# Shaping an antibody interface against a bacterial ATP-binding protein

The target was an ATP-binding protein from Pseudomonadota, or possibly one domain of it.

Target sequence: MGMSRDTLMKYLTEAFPDAEITLTDLAGDDNHWQAEIVSTAFAGVPRVRQHQMVYDALKGDMGGVLHALALKTRAP

The binder was an antibody Fv, numbered here sequentially along each chain, VH and VL.

Starting sequences: VH: EVQLVQSGAEVKKPGESLKISCKGSGYNFAKHFIGWVRQMPGKGLEWMGDINPRLGYIYYSEKFKVQVTISADKSISTAYLQWSSLKASDTAMYYCARGAGGGSDQKDYWGQGTLVTVSS VL: DIVMTQTPLSLSVTPGQPASISCRSSQSLVFVIGINLLHWYLQKPGQSPQLLIYEASNRFEGVPDRFSGSGSGTDFTLKISRVEAEDVGVYYCMQTIAKSNTFGQGTKVEIK

Computed backbone of the complex, before any changes:
């Protein structure tokens, strides 16, 4: 079960309004995404917690997306 | 040098409220999670929750989520653990600990502990 | 919650002999390839816990090189190559991969 690029971008932008976000559809199927997210919200935050903040931003749509989402997070 | 200094020992009765503190110094307090850890007499360590003082982000253990409130005031470099109504089973040593920066959030520096005794 | 199981729960060691403590997790602790979010702590009698090993195998600053950590996935080991009197206390493993962190039950190390 996939999430469209537009829906994924919407959730991430709402949660991280300053972020530079790059989405790559790894398999061309709206189901396997890589998200690179650069946000000031991650400053001083351990990377494991940065990833948890991203998963929280995806709300109740987590099951399929979380299994198929690769994350690269950092502060600027 | 990184230091976490906790408030002093407390002797309380069941039903009373309590707020204990953990003051950080020697580093940028707001940039590190602060965790709270319980140790019941003669028992092991239990993680209660973490707070990021800059963002106000809090993660609770499910066991402790409804029993305590974790908070922080970054302007005075202090984290808090708070009960609205203590029980005798809350008798324990309570530690605060700083999460390391970087990737893993391991607890690198610890407070001296606050002994809380709750008895009728 | 991720369950962390330590073995043995207690161990009595002749000074200068090696000691080995196992920690097993109910789920994988791999965060990214090569990084396992498993940490080891020592609580000496009457003291606060202190960090020994982070990310399975990295010694924290000031920790003697007789302490080493190894393992990956769900199986981890702490080794003390030659136990000294100052190493007495309770050793805990801890995972930080989940939102809810958990400790193992602890392993008490004594000198006999």
């Amino acid at each position: 079960m996939g999430m469209s690029r537009d829906t994924l971008m919407k959730y991430l932008t709402e949660a991280f309004p300053d972020a530079e976000i790059t989405l790559t559809d790894l398999a061309g199927d709206d189901n396997h995404w890589q998200a690179e997210i650069v946000s000031t919200a991650f400053a001083g935050v351990p990377r494991v917690r940065q990833h948890q903040m991203v998963y929280d931003a995806l709300k109740g749509d987590m099951g399929g997306v979380l299994h198929a989402l690769a994350l690269k997070t950092r502060a600027p | 040098e990184v230091q976490l200094v906790q408030s002093g020992a407390e002797v309380k009765k069941p039903g009373e409220s309590l707020k204990i503190s953990c003051k950080g110094s020697g580093y940028n307090f707001a940039k590190h999670f602060i965790g709270w850890v319980r140790q019941m007499p003669g028992k092991g360590l239990e993680w209660m929750g973490d707070i990021n003082p800059r963002l106000g982000y809090i993660y609770y253990s499910e066991k402790f989520k409804v029993q305590v409130t974790i908070s922080a005031d970054k302007s005075i470099s202090t984290a808090y653990l708070q009960w609205s109504s203590l029980k005798a089973s809350d008798t324990a040593m309570y530690y605060c600990a700083r999460g390391a920066g970087g990737g893993s959030d391991q607890k690198d520096y610890w407070g001296q502990g606050t002994l809380v005794t709750v008895s009728s | 919650d991720i369950v962390m199981t330590q073995t043995p729960l207690s161990l009595s060691v002749t000074p200068g002999q090696p000691a080995s403590i196992s920690c097993r997790s109910s789920q994988s602790l791999v965060f990214v390839i090569g990084i396992n979010l498993l940490h080891w702590y020592l609580q000496k009698p009457g003291q606060s816990p202190q960090l020994l090993i982070y990310e399975a195998s990295n010694r924290f600053e000031g920790v003697p090189d007789r302490f080493s950590g190894s393992g990956s996935g769900t199986d981890f080991t702490l080794k003390i190559s030659r136990v000294e009197a100052e190493d007495v206390g309770v050793y805990y493993c801890m995972q930080t991969i989940a939102k809810s962190n958990t400790f193992g039950q602890g392993t008490k190390v004594e000198i006999k």

The target site comprised helical residues T40 to F42, a loop from A43 to P46, and a helix bearing R47, V48, R49, H51, Q52, M53 and D56. All structures and binding outcomes were computed, not measured in the lab. Below, binder residues carry a VH or VL label, and unlabelled residues belong to the target.

## 1. VH R54→V

In CDR-H2, VH R54 hydrogen-bonded to the backbone of A41 and A43. Predicted binding by the valine variant resembled that of the starting design, which was retained. Valine made no lasting contact, while VH F33 gained packing against V45, perhaps offsetting the lost bonds.

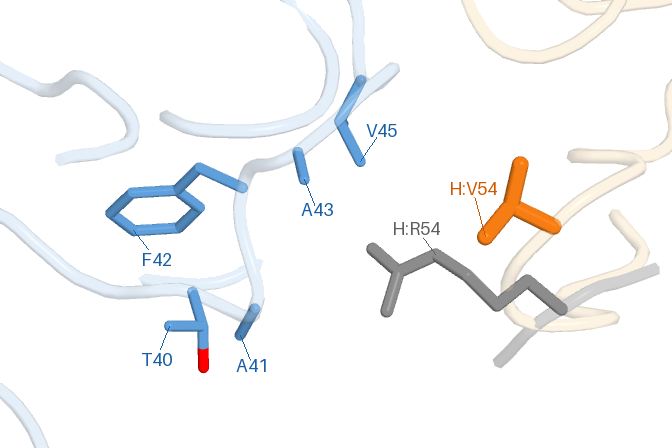
VH R54→V near T40 to A43 and V45, with the old side chain gray, the new one orange and target residues blue. Each close-up shows one of several predicted models, with close polar atoms joined by dashes; the text follows the consensus of the predictions, so the two can differ.

## 2. VH S104→Y

VH S104, in CDR-H3, only grazed P46 and V48. With tyrosine there, the modelled association was about as strong as before, and serine stayed. The ring lay against R47 and V48, but VH G103 lost its backbone hydrogen bond to V48, suggesting an even trade.

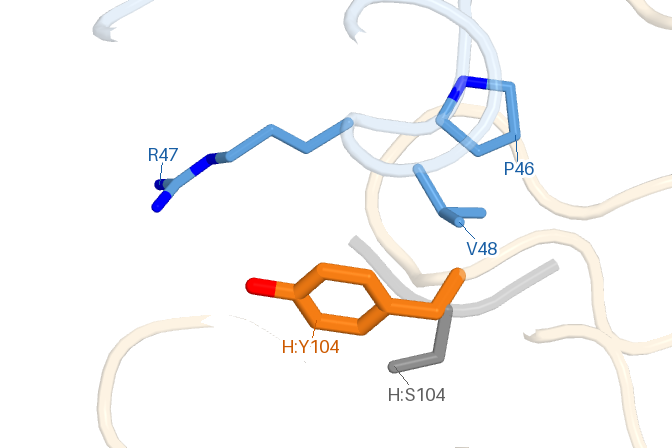
VH S104→Y beside P46, R47 and V48.

## 3. VH Y59→R

VH Y59, in CDR-H2, rested against R49. I read the prediction for arginine as a loss for binding, and it was not kept. The variant could not be placed reliably on the target, though repulsion between the new arginine and R49 is a plausible cause.

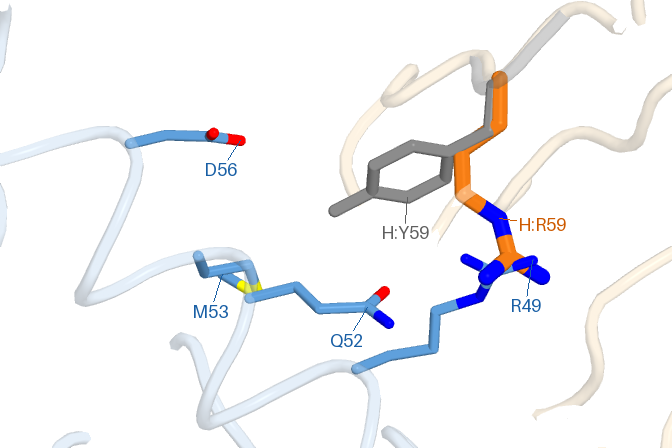
VH Y59→R, overlaid on the earlier pose, with R49, Q52, M53 and D56.

## 4. VH D50→A + VH L55→N + VL F31→V

VH D50 formed a salt bridge with R49, VH L55 touched M53, and VL F31 in CDR-L1 covered R47, V48 and H51. Carrying these substitutions, the binder was impaired in predicted binding, so the starting design stood. No dependable arrangement emerged. Losing a charge pair or hydrophobic contact could each have hurt, but the effects were not separable.

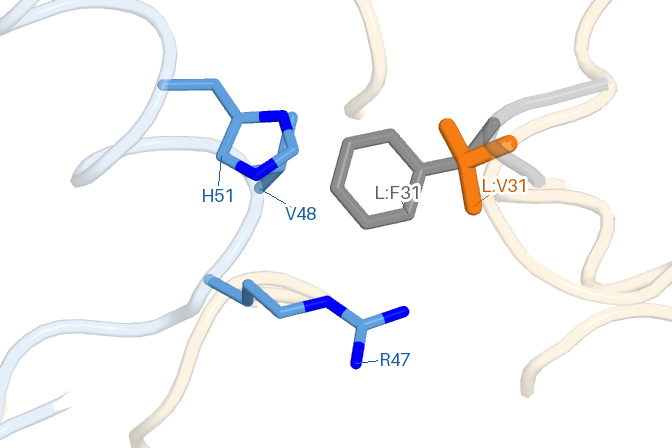
VL F31→V, overlaid on the earlier pose, with R47, V48 and H51.

## 5. VH G103→D

VH G103, in CDR-H3, shared a backbone hydrogen bond with V48. Predicted binding by the aspartate variant far surpassed that of the starting design, making it the best design so far. Aspartate kept that bond, packed against R47 and formed a salt bridge with it. This pairing probably outweighed the salt bridge between VH D105 and R49, which disappeared in this model.

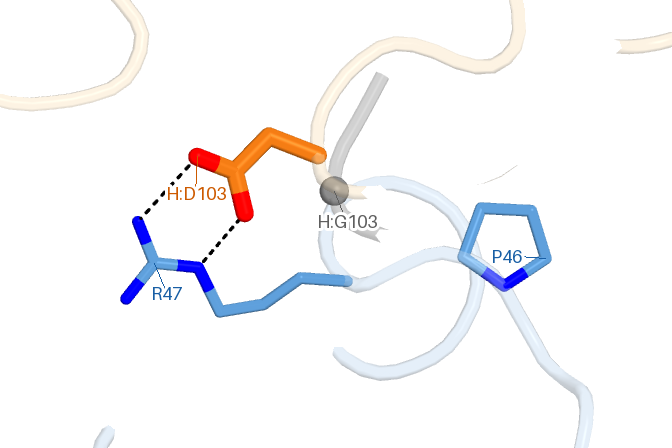
VH G103→D beside P46 and R47.

## 6. VH K31→Y

In CDR-H1, VH K31 just brushed G44. In the tyrosine variant, computed binding was stronger than in the best design so far, and the substitution was carried forward. The ring settled against A43, probably giving the target loop a broader surface than flexible lysine had. Contacts also formed between VH L55 and M53, VH R54 and the A41 backbone, and the backbones of VH D103 and R47.

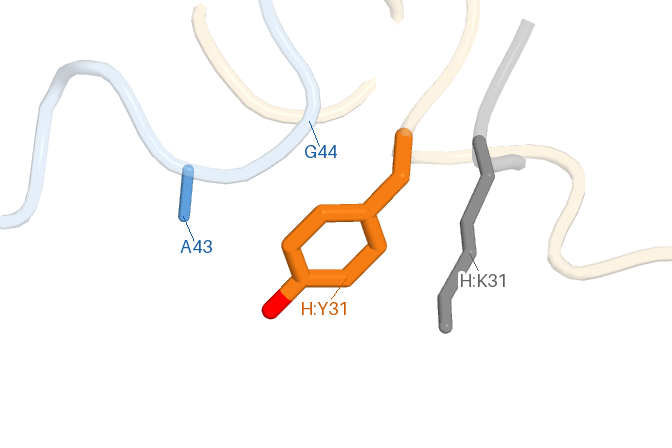
VH K31→Y beside A43 and G44.

## 7. VH R54→A

VH R54 still hydrogen-bonded to the backbone of A41 and A43. As I see it, alanine was a predicted loss for binding, and arginine stayed. Alanine made no steady contact, VH Y31 left A43, VH L55 left M53, and VH D103 lost its backbone bond to R47. Since valine had been tolerated, either some bulk was needed here or arginine mattered more in the updated design.

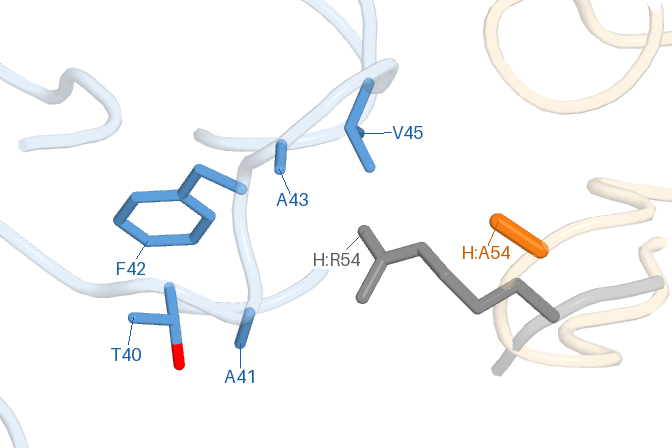
VH R54→A near T40 to A43 and V45.

## 8. VH F33→Y + VH D103→G + VL K99→E

VH F33 lay against P46 and R49, and VH D103 paired with R47. VL K99, in CDR-L3, contacted R49 and Q52 and formed a salt bridge with D56. With all three substitutions, the binder was greatly impaired in predicted binding and was set aside.

Tyrosine preserved the ring's contacts, but glycine kept only backbone bonds, glutamate put a negative charge near D56, and VH L55 left M53. The two lost salt bridges probably contributed, and step 5 had already shown the value of aspartate over glycine.

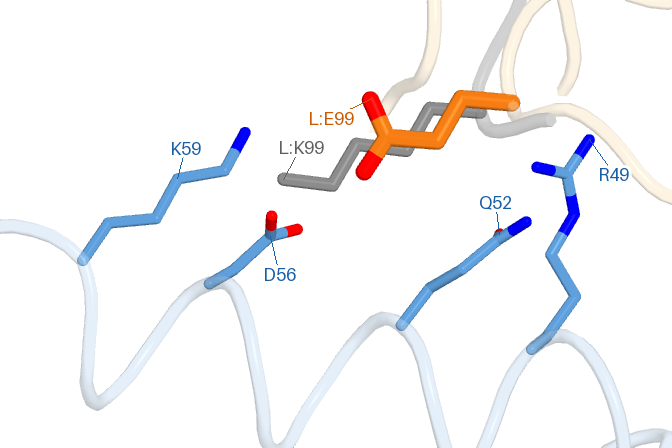
VL K99→E with target residues R49, Q52, D56 and K59.

## 9. VH D105→S

In the best design so far, VH D105 in CDR-H3 touched P46 and again formed a salt bridge with R49. Predicted binding by the serine variant trailed far behind, and it was dropped. Its placement was uncertain, so contacts could not explain the result. Serine may have been too short to fill the space beside P46 or support the binder's loop.

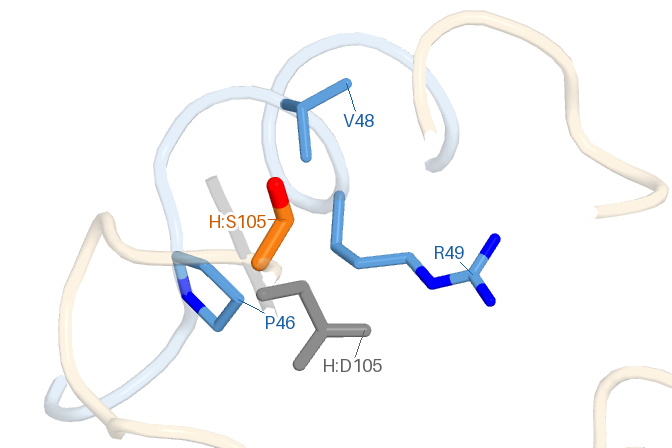
VH D105→S, overlaid on the earlier pose, with P46, V48 and R49.

## 10. VL T96→A

VL T96, in CDR-L3, made only glancing contact with V48 and Q52. In the alanine variant, modelled binding was weaker than in the best design so far, so threonine remained. Alanine still grazed V48, but the backbone of VL A98 lost a hydrogen bond to Q52. Threonine may therefore have helped to hold its loop in shape.

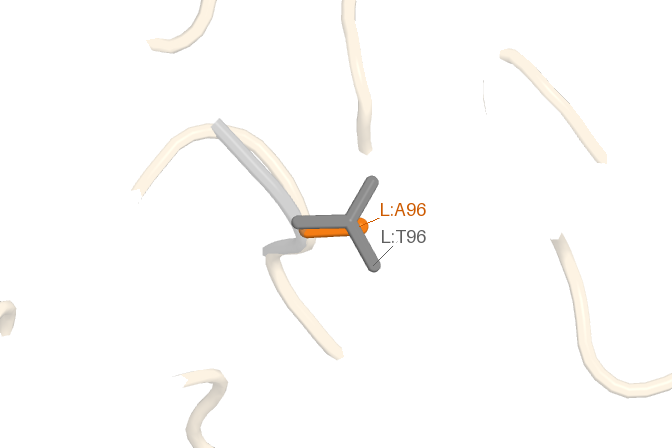
VL T96→A, with no target residue near enough to be drawn.

## 11. VH D105→Y + VL I35→Y + VL A98→S

VH D105 engaged P46 and R49, VL I35 skimmed R47, and the VL A98 backbone bonded to Q52. I read this prediction as a large loss for binding, and none of the substitutions was kept. The model gave no trustworthy placement. Crowding by the larger rings was possible, but no single substitution could be blamed.

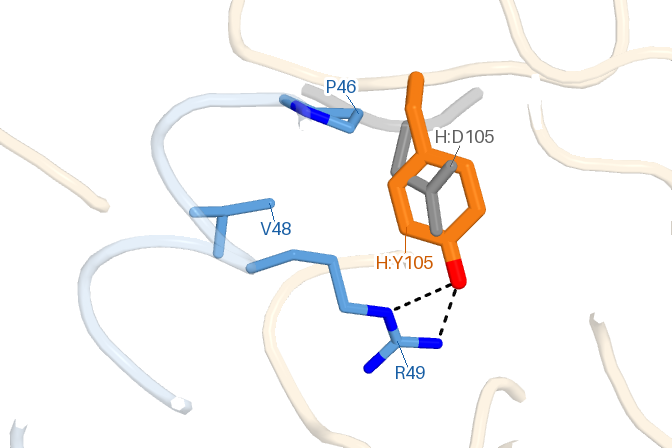
VH D105→Y with P46, V48 and R49.

## 12. VH D105→N

This step put a neutral amide in place of the carboxylate that touched P46 and paired with R49. Carrying asparagine, the binder was essentially unchanged in predicted binding, and the best design so far stood. Asparagine kept the P46 contact without the salt bridge. Set beside serine, this suggested that size and shape mattered more here than charge.

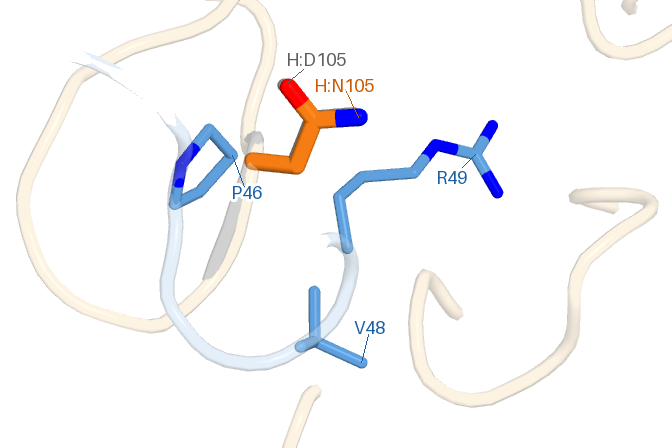
VH D105→N with P46, V48 and R49.

## 13. VH G102→T

VH G102, in CDR-H3, made a backbone-to-backbone hydrogen bond with R47. Computed binding by the threonine variant trailed that of the best design so far, and glycine stayed. Threonine lost the bond and merely brushed P46 and R47. Its branched side chain may have disfavored a backbone conformation open to glycine.

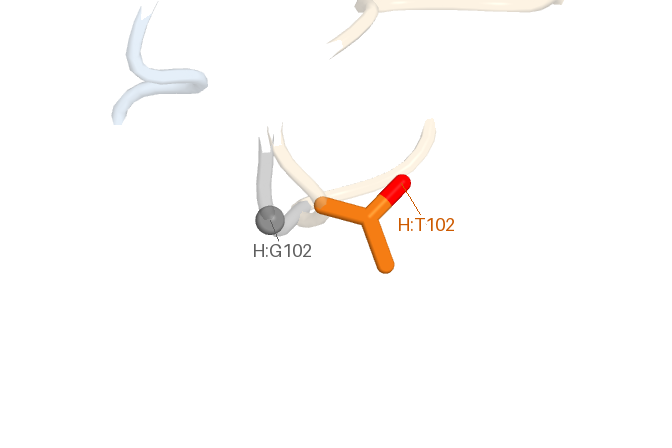
VH G102→T, with no target residue near enough to be drawn.

## 14. VH R54→E + VH Y59→H + VH D103→L

VH R54 bonded to A41 and A43, VH Y59 leaned on R49, and VH D103 held R47 and V48. In this variant, predicted binding was far weaker than in the best design so far, and it was discarded. No reliable complex was obtained. Glutamate cannot donate arginine's hydrogen bonds and leucine cannot form a salt bridge, but each substitution's share remained unknown.

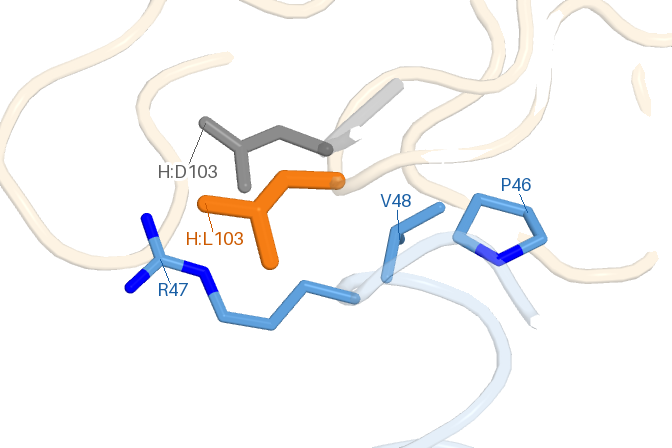
VH D103→L, overlaid on the earlier pose, with P46, R47 and V48.

## 15. VH N52→F + VH D105→N + VL I33→D

VH N52 in CDR-H2 scarcely reached V45, VH D105 contacted P46 and R49, and VL I33 in CDR-L1 had no stable partner. To my eye, the combination was a predicted gain for binding, and it became the best design so far.

Phenylalanine covered G44 and V45, asparagine stayed against P46, and VL D33 formed a salt bridge with R47. VH R54 added a bond to the T40 backbone and packing on A43, and VL V32 met H51, while VH L55 left M53. Because asparagine alone had made little difference, the gain probably involved the new ring, the new salt bridge or both.

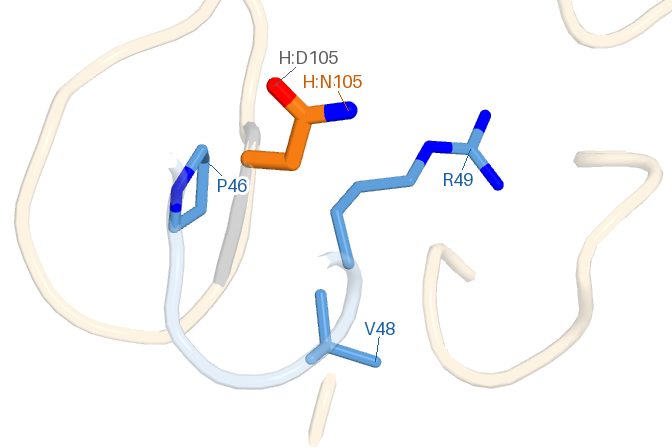
VH D105→N beside P46, V48 and R49.

## 16. VH D50→M + VH Y59→D + VH N105→D

VH D50 paired with R49, VH Y59 touched R49 and now hydrogen-bonded to D56, and VH N105 rested on P46. Carrying these substitutions, the binder was impaired in predicted binding and was not kept.

Methionine only packed against R49, VH D59 had no steady partner, and VH D105 regained its salt bridge to R49. Backbone bonds from CDR-L3 also rearranged. The restored bridge apparently could not make up for the changes in CDR-H2.

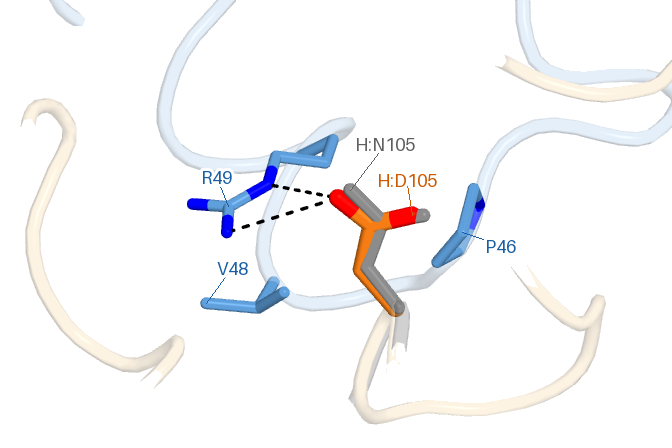
VH N105→D beside P46, V48 and R49.

## 17. VH Y59→Q

Here VH Y59, with its contacts to R49 and D56, was replaced alone. Predicted binding by the glutamine variant resembled that of the best design so far, which was retained. Glutamine still lay against R49, VH Y57 bonded to D56, and VH L55 returned to M53, while VH Y31 lost G44 and VL A98 lost Q52. A neutral side chain reaching R49 seemed sufficient.

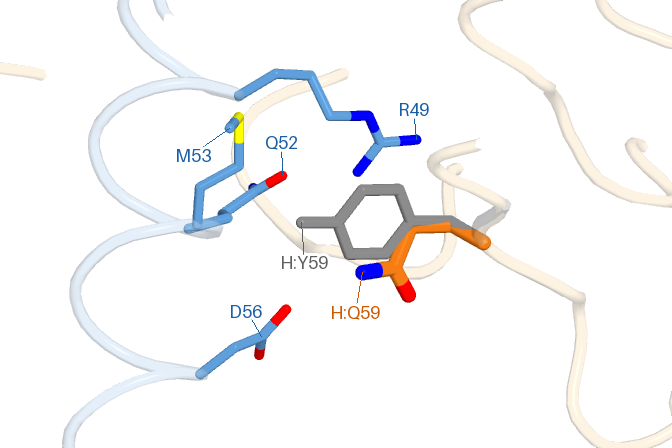
VH Y59→Q with R49, Q52, M53 and D56.

## 18. VH Y57→H

VH Y57, in CDR-H2, sat against M53. In the histidine variant, modelled binding was about as strong as in the best design so far, and tyrosine stayed. Histidine kept the contact, suggesting that either ring could serve.

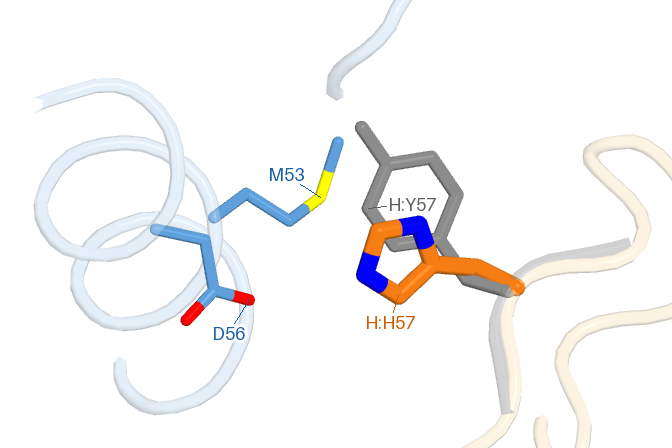
VH Y57→H with M53 and D56.

## What this target wants from a binder

The best design overall came from step 15 and carried VH K31→Y + VH N52→F + VH G103→D + VH D105→N + VL I33→D. Its predicted binding far exceeded that of the starting design, and its interface was modelled with confidence.

Final sequences: VH: EVQLVQSGAEVKKPGESLKISCKGSGYNFAYHFIGWVRQMPGKGLEWMGDIFPRLGYIYYSEKFKVQVTISADKSISTAYLQWSSLKASDTAMYYCARGAGGDSNQKDYWGQGTLVTVSS VL: DIVMTQTPLSLSVTPGQPASISCRSSQSLVFVDGINLLHWYLQKPGQSPQLLIYEASNRFEGVPDRFSGSGSGTDFTLKISRVEAEDVGVYYCMQTIAKSNTFGQGTKVEIK

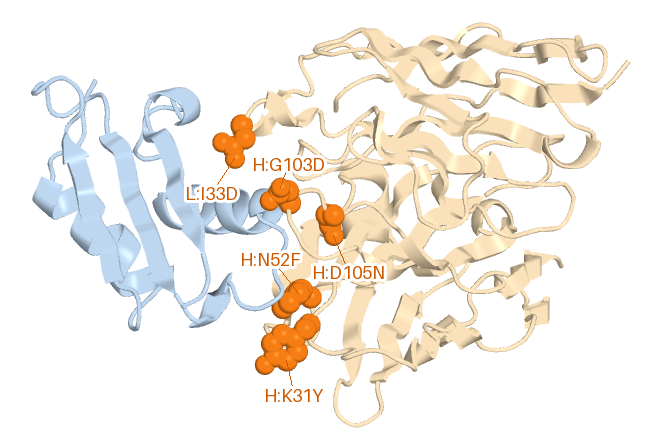
The final complex, with the target pale blue, the binder pale orange and side chains that differ from the start as orange spheres.

The predictions favor acidic partners for the target's arginines. The clearest case is VH D103 facing R47. VL D33 facing R47, VH D50 facing R49 and the basic VL K99 facing D56 also complement the target's charges, although they were varied only in combinations.

Along the target loop, the predictions favor aromatic packing from VH Y31 and, less certainly, VH F52, with VH R54 donating hydrogen bonds to the backbone. VH F33 and VL F31 supply further aromatic contact from P46 to H51. The models also prefer glycine at VH 102, aspartate or asparagine at VH 105, and threonine at VL 96. They accept tyrosine or glutamine at VH 59 and tyrosine or histidine at VH 57.

The predictions argue against placing like charges beside R49 or D56, putting a branched side chain at VH 102, or trimming VH 54, VH 105 or VL 96 to a very small residue.